Substitutions in a nanobody directed at fmp46

The target was the mitochondrial redox protein fmp46 from Sordariomycetes.

Target sequence: MFRFNKGLDIVTVFHKASSPASVRVTNLVKQVSANAQAGATLDQASDHSVQTEPGREPFELNITEDPPTTDQVQTILGYVGSGGIAKVIKGARDEKDALKRFKESKENFLRPLTVDWNKGKAIAGDNESEILKILNAKKSD

Starting nanobody, numbered sequentially along the chain: QVQLQESGGGLVQPGGSLRLSCAASGTVSSLIVAGWYRQAPGKERELVASITSDGRTKYAESVEGRFTISRDNVKNTLYLQMNSLKPEDTAMYYCRDLVRNSWGQGTQVTVSS

In silico complex, binder last:
């Protein structure tokens, strides 16, 4: 009997298909996911005594155009911290204002936004190096 | 998939205490971002408390200082310690995985003299 069935980390990209920036972010995170899967397969097939460069663990990738729930927004705001709030919710001054604006219109939620729910990290926008940083990943050549 | 089952509800006098438990099970039993919600008759379901996988907590203003959320990652169990209970706390209490949008069946808490 398996007492501890550890699930994969979940990474969500809140996507807007009409946004070229969002398409670029989605493709980047898909690449990170694919590289993590390839690394896990090699590790399972290889001798564990052989040193390999550590990579990002595999994760479940959720790409969605659905708006987050209000409670998910609140969690994301906590992850980005005070300096990131306005990048998550258009025009927001602080977390309370951000939640109010989101409840008034879900269109105030800005995309793209990448969140690793398990590691407690989120980043708004399309900065590749910051996205790779929160995903604890390196870009493959 | 995660399955959630609440327990620990019941009838209690004002000022009393209860401890709710939520056991997570299934093919994936790890909680990610988990929370307790409540729904009083005729009202919408509202967040009471939430906890992230690294232990950061958030509380509704109406319960702050009286309720404590916690988790046991070995047992995959979420807890809600409810102290100084008031009649206004009477509700069905639900456990939820906020990331997977999974809900438990609920446990009734009734605060009445």
């Amino acid at each position: 009997m398996f007492r501890f069935n550890k699930g994969l980390d979940i990474v969500t990209v809140f996507h807007k298909a009409s946004s070229p920036a969002s398409v670029r972010v989605t493709n980047l995170v898909k690449q990170v996911s694919a590289n993590a899967q390839a690394g896990a397969t090699l590790d399972q097939a290889s001798d564990h005594s052989v040193q390999t460069e550590p990579g990002r663990e595999p994760f479940e990738l959720n790409i969605t155009e659905d708006p987050p729930t209000t409670d998910q927004v609140q969690t994301i705001l906590g992850y980005v911290g005070s300096g990131g709030i306005a990048k998550v919710i258009k025009g927001a001054r602080d977390e309370k204002d951000a939640l109010k604006r989101f409840k008034e219109s879900k269109e105030n939620f800005l995309r793209p936004l990448t969140v690793d729910w398990n590691k407690g990290k989120a980043i708004a926008g399309d900065n590749e190096s910051e996205i790779l940083k929160i995903l604890n990943a390196k870009k493959s050549d | 998939q995660v399955q959630l089952q609440e327990s620990g509800g019941g009838l209690v006098q004002p000022g009393g205490s209860l401890r709710l438990s939520c056991a997570a099970s299934g093919t994936v039993s790890s909680l990610i971002v988990a929370g307790w919600y409540r729904q009083a008759p005729g009202k919408e379901r509202e967040l009471v408390a939430s906890i992230t996988s690294d232990g950061r907590t958030k509380y509704a203003e109406s319960v702050e200082g009286r309720f404590t959320i916690s988790r046991d990652n070995v047992k995959n169990t979420l807890y809600l310690q409810m102290n100084s209970l008031k009649p206004e706390d009477t509700a069905m209490y639900y456990c939820r995985d906020l990331v997977r949008n999974s809900w438990g069946q609920g446990t009734q808490v009734t605060v009445s003299s």

All structures and outcomes here were computed rather than measured, and may not reflect real binding.

The first variant changed the binder's I to L at position 32 in CDR1, and R to N at 96 and R to E at 100 in CDR3. The predicted effect on affinity was strongly detrimental. I32 had rested against the target's I10, W117 and N118, and R96 had formed a salt bridge with target D71. The variant could not be placed reliably, so no new contacts explained the loss.

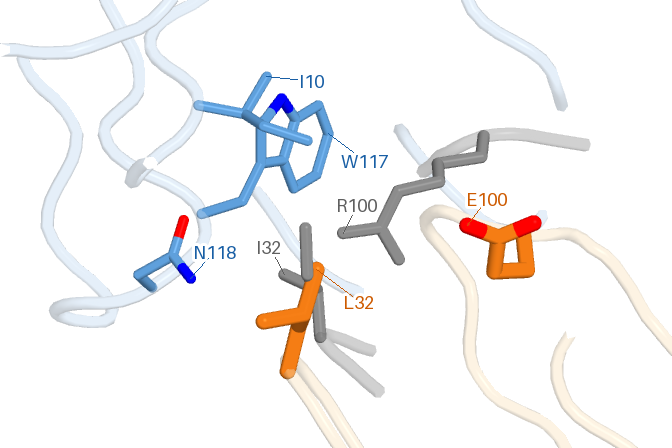
I to L at 32 and R to E at 100, with old side chains gray, new ones orange, and target I10, W117 and N118 blue. Here and below, any dashes link polar atoms that lie close in one sampled model; a bond that most other predictions lack is treated as absent in the text.

With I to S at position 32 and V to Q at 99, modelled binding suffered badly. Both original side chains had lain against target I10 and W117. No dependable bound arrangement emerged, possibly because polar groups covered this hydrophobic patch poorly.

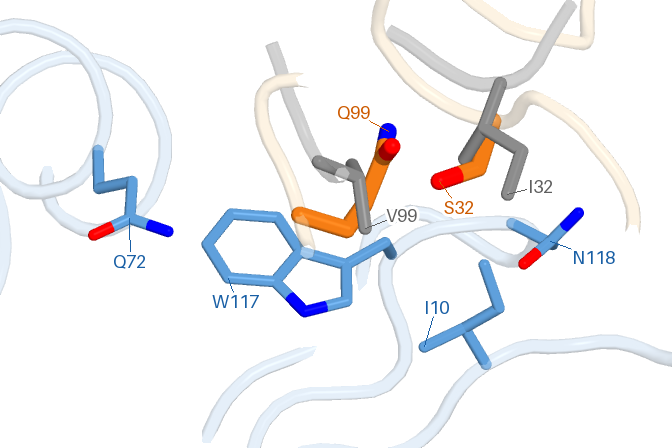
V to Q at 99 and I to S at 32, with target I10, Q72, W117 and N118.

The starting binder was next modified through T to Y at position 27, K to Y at 58 in CDR2 and V to I at 99, and its expected affinity fell sharply. T27 had only grazed target N5, whereas K58 had met target Q74 and paired with target E95. Tyrosine could not supply that charge, but without a trustworthy complex the cause stayed open.

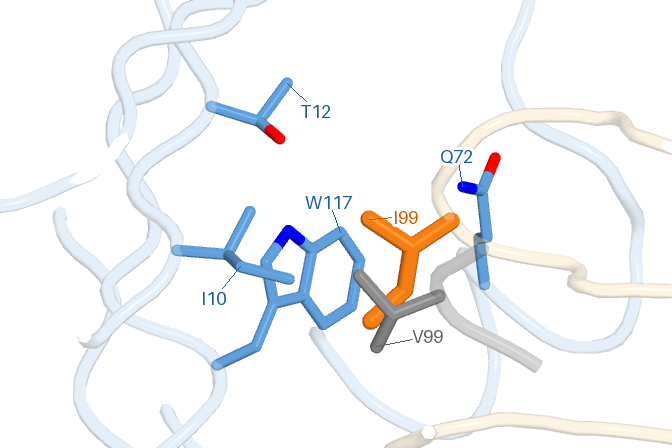
V to I at 99, with target I10, T12, Q72 and W117.

A variant with L to I at position 31, I to L at 32, L to F at 98 and V to I at 99 was predicted to be strongly affinity-reducing. L31 had made no consistent contact, while the backbone of L98 had hydrogen-bonded to target Q72. Placement was again uncertain. All four residues stayed hydrophobic, suggesting that shape mattered too.

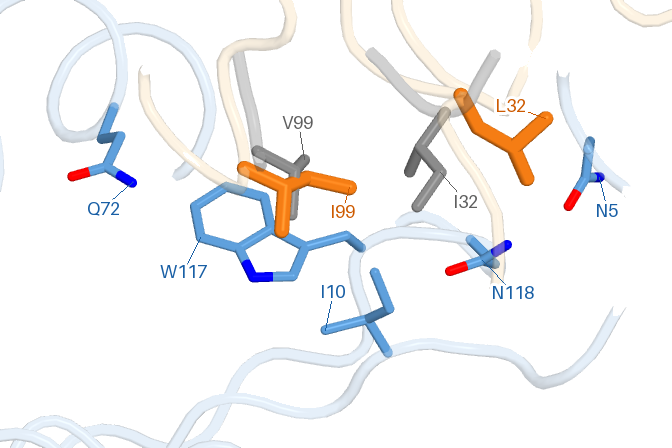
V to I at 99 and I to L at 32, with target I10, Q72, W117 and N118.

For V to N at position 28 and I to V at 32, the computed verdict was improved binding. V28 had skimmed target N5 and G7, whereas N28 hydrogen-bonded to the target's L8 backbone and E60. The shorter V32 kept target W117 and N118 but lost I10. The new amide's bonds plausibly outweighed that loss. This variant replaced the start as the working design.

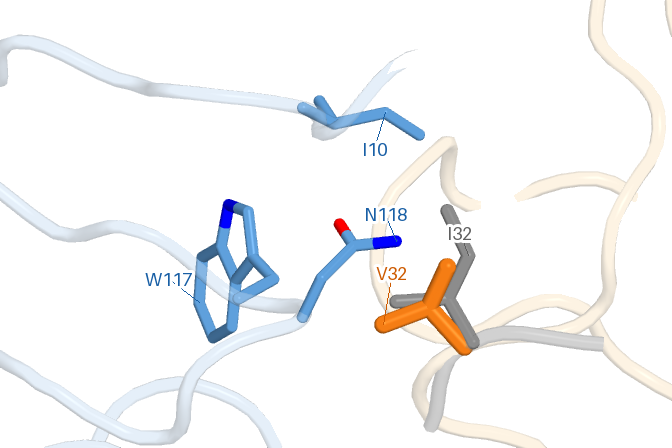
I to V at 32, with target I10, W117 and N118.

In the variant with S to P at position 30, V to T at 32 and L to F at 98, the binder's predicted hold was much weaker. P30 settled against target G7, and F98 kept leucine's contacts. However, the more polar T32 lost target W117, and binder N28 lost both hydrogen bonds, suggesting a poorly seated CDR1.

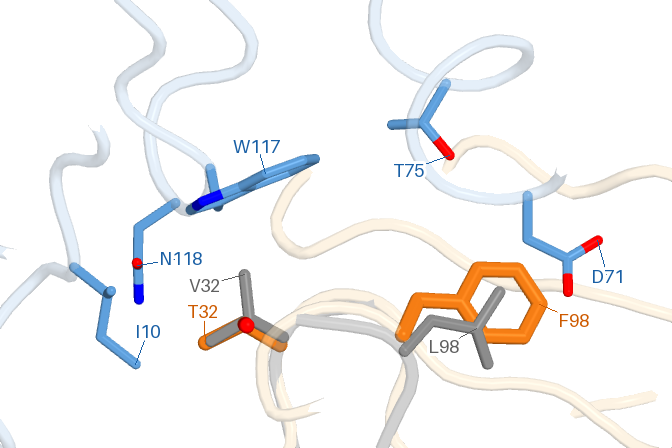
L to F at 98 and V to T at 32, with target I10, D71, T75, W117 and N118.

The expected effect of V to Q at position 32 and K to V at 58 on affinity was detrimental. Q32 reached target I10, and binder S30 gained a hydrogen bond to the target's L8 backbone, but V58 lost lysine's hydrogen bond to target Q74. Either that loss or an amide on the hydrophobic patch may have been responsible.

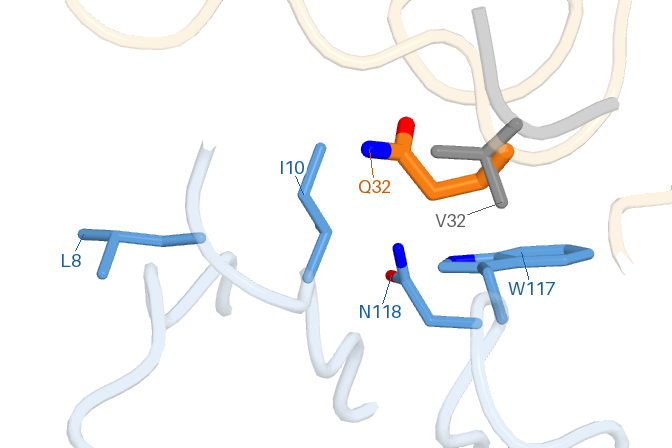
V to Q at 32, with target L8, I10, W117 and N118.

With S to R at position 30, V to I at 32, L to I at 98 and N to D at 101, predicted binding improved. S30 had only brushed target G7, but the long, positive R30 formed a salt bridge with target D9. I32 regained target I10, I98 added packing against target Q72, and D101 sat more closely on target T69. Framework Y37 also packed against target D71. The gain could not be assigned to one substitution, and all four entered the working design.

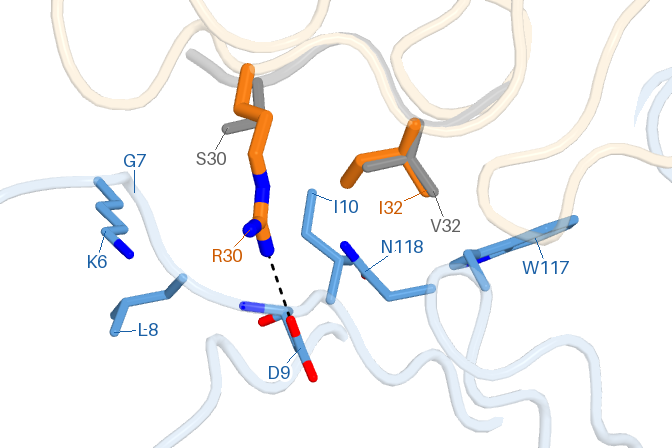
V to I at 32 and S to R at 30, with target G7, D9, I10, W117 and N118.

The binder was then modified through N to R at position 28, R to S at 30, I to D at 32 and T to I at 52, and its modelled affinity fell. The bridge to target D9 disappeared, and D32 traded hydrophobic packing for a hydrogen bond to target N118. The binder shifted, with I52 reaching target T75 and R100 pairing with target E60, apparently without compensating.

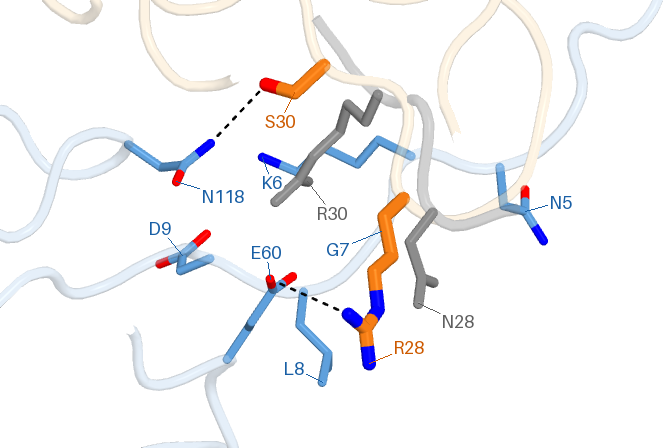
N to R at 28 and R to S at 30, with target G7, L8, D9, E60 and N118.

The variant with N to K at position 28, I to L at 32 and S to K at 53 was computed to be strongly affinity-reducing. K28 gained a salt bridge with target E60, and L32 added contact with target D9. K53 still hydrogen-bonded to target N118, but lost serine's bonds to the backbone of target W117 and N118. A small hydroxyl group may have fitted that backbone better.

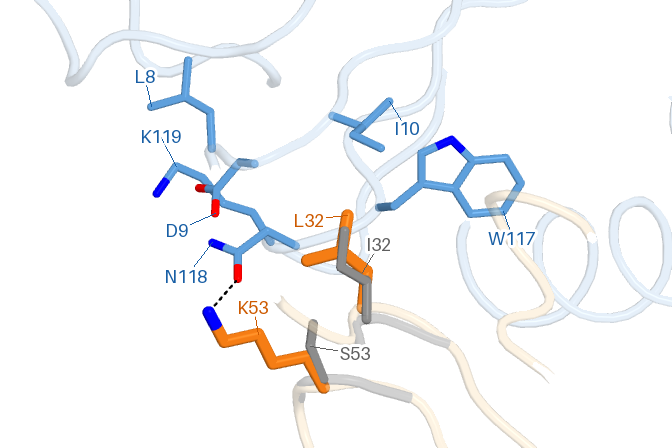
I to L at 32 and S to K at 53, with target D9, I10, W117 and N118.

For N to P at position 28, I to F at 32 and I to S at 98, the predicted verdict was worsened binding. P28 made only glancing contacts, and the bulky F32 reached target D9 but lost W117. S98 no longer packed against target Q72, and binder V99 lost its backbone hydrogen bond there, suggesting that both loops fitted less well.

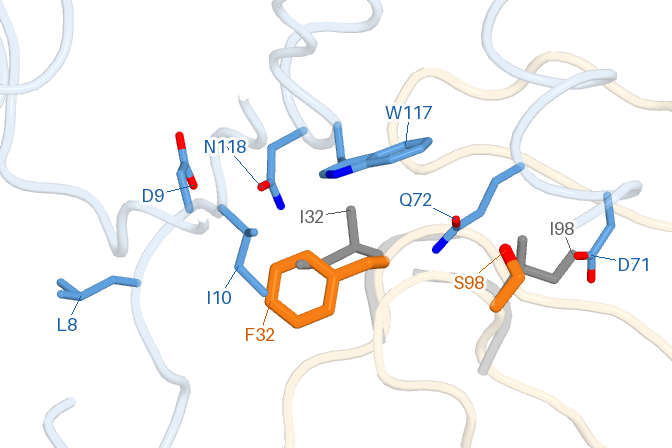
I to F at 32 and I to S at 98, with target D9, I10, D71, Q72 and W117.

In the variant with S to M at position 53 and I to L at 98, the binder's expected hold was weaker. M53 still touched target N118 but, lacking a hydroxyl, lost the bonds to the target backbone. L98 kept its backbone bond to target Q72 but lost the packing there. Either loss could have mattered.

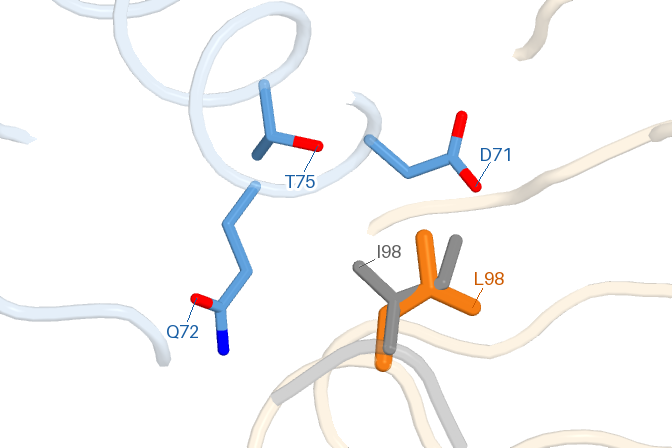
I to L at 98, with target D71, Q72 and T75.

The next variant combined R to S at position 30, I to V at 32, V to I at 33 and D to S at 54. The modelled effect on affinity was strongly detrimental. V32 kept isoleucine's partners and I33 added target W117, but the bridge to target D9 vanished and binder S53 came away from target N118. Since S30 and V32 had been tolerated earlier, the disturbance at S53 seemed a plausible contributor.

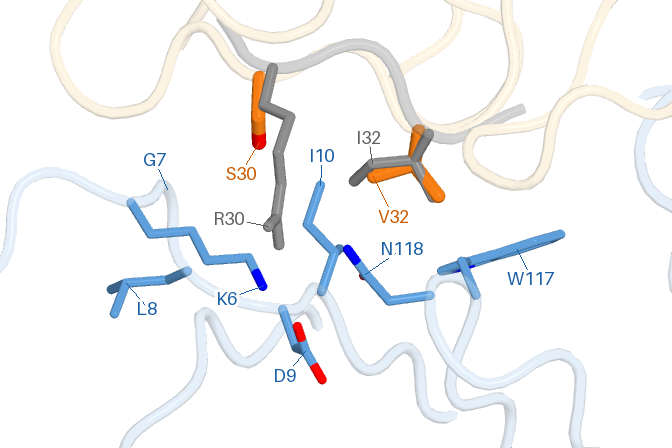
I to V at 32 and R to S at 30, with target G7, L8, D9, I10, W117 and N118.

With V to A at position 33, T to D at 52 and D to I at 54, computed binding improved. A33 largely withdrew from target T75, D52 lay against target Y79 as threonine had, and I54 only grazed target K119 and G120. The benefit may have been indirect, because binder S53 gained hydrogen bonds to target Y79 through both backbone and side chain. This became the working design.

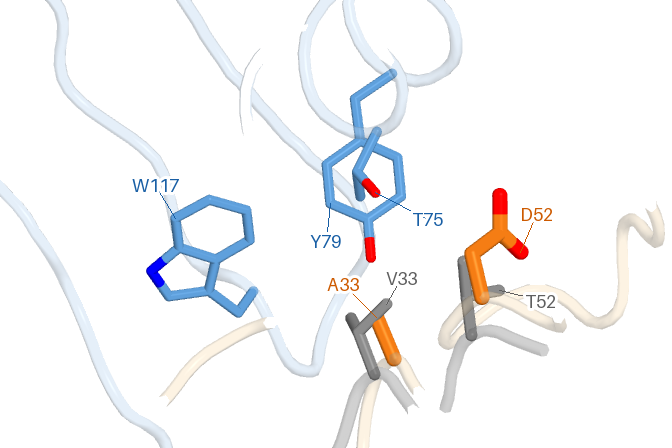
T to D at 52 and V to A at 33, with target T75, Y79 and W117.

A variant with R to H at position 30 and R to G at 96 was predicted to be roughly affinity-neutral. H30 leaned on target G7, G96 had no consistent partner, and the salt bridges to target D9 and D71 were both gone. The contacts did not explain this tolerance, and the working design was retained.

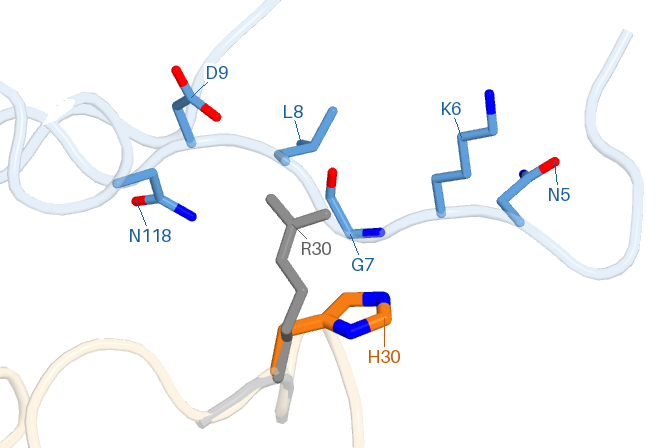
R to H at 30, with target G7, L8, D9 and N118.

The best design overall carried V to N at position 28, S to R at 30, V to A at 33, T to D at 52, D to I at 54, L to I at 98 and N to D at 101. It was predicted to bind far better than the start, with a confidently modelled interface.

Final sequence: QVQLQESGGGLVQPGGSLRLSCAASGTNSRLIAAGWYRQAPGKERELVASIDSIGRTKYAESVEGRFTISRDNVKNTLYLQMNSLKPEDTAMYYCRDIVRDSWGQGTQVTVSS

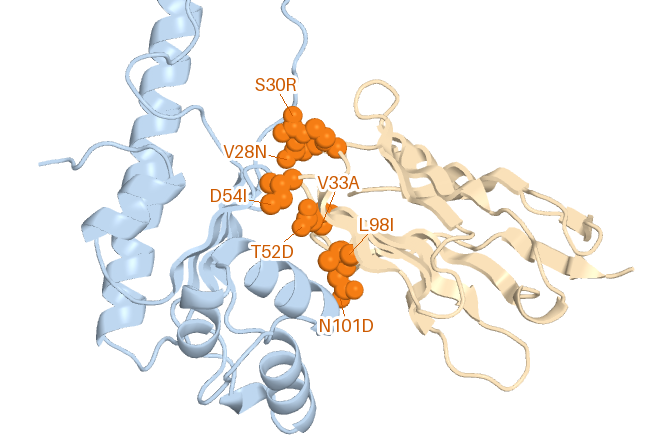
The final complex, with the target pale blue, the binder pale orange and side chains differing from the start as orange spheres.

Because substitutions always came in groups, preferences at single positions remained inferences. The predictions favored compact, branched hydrophobic side chains over the target's I10 and W117 patch: isoleucine or valine at binder position 32, and valine at 99. They favored serine at 53, which in the best design bonded to target Y79 and the backbone of target W117, N118 and G120, with A33, D52 and I54 in the binder. They also favored I98 against target D71 and Q72, K58 against target Q74, and N28 near target L8 and E60, although its hydrogen bonds came and went. Binder Y37 added a hydrogen bond to target D71, while the salt bridges of R30 and R96 appeared dispensable in the best design. The predictions argued against polar residues, leucine or phenylalanine at 32, long side chains at 53, phenylalanine or serine at 98, and the replacements tried at 58 and 99.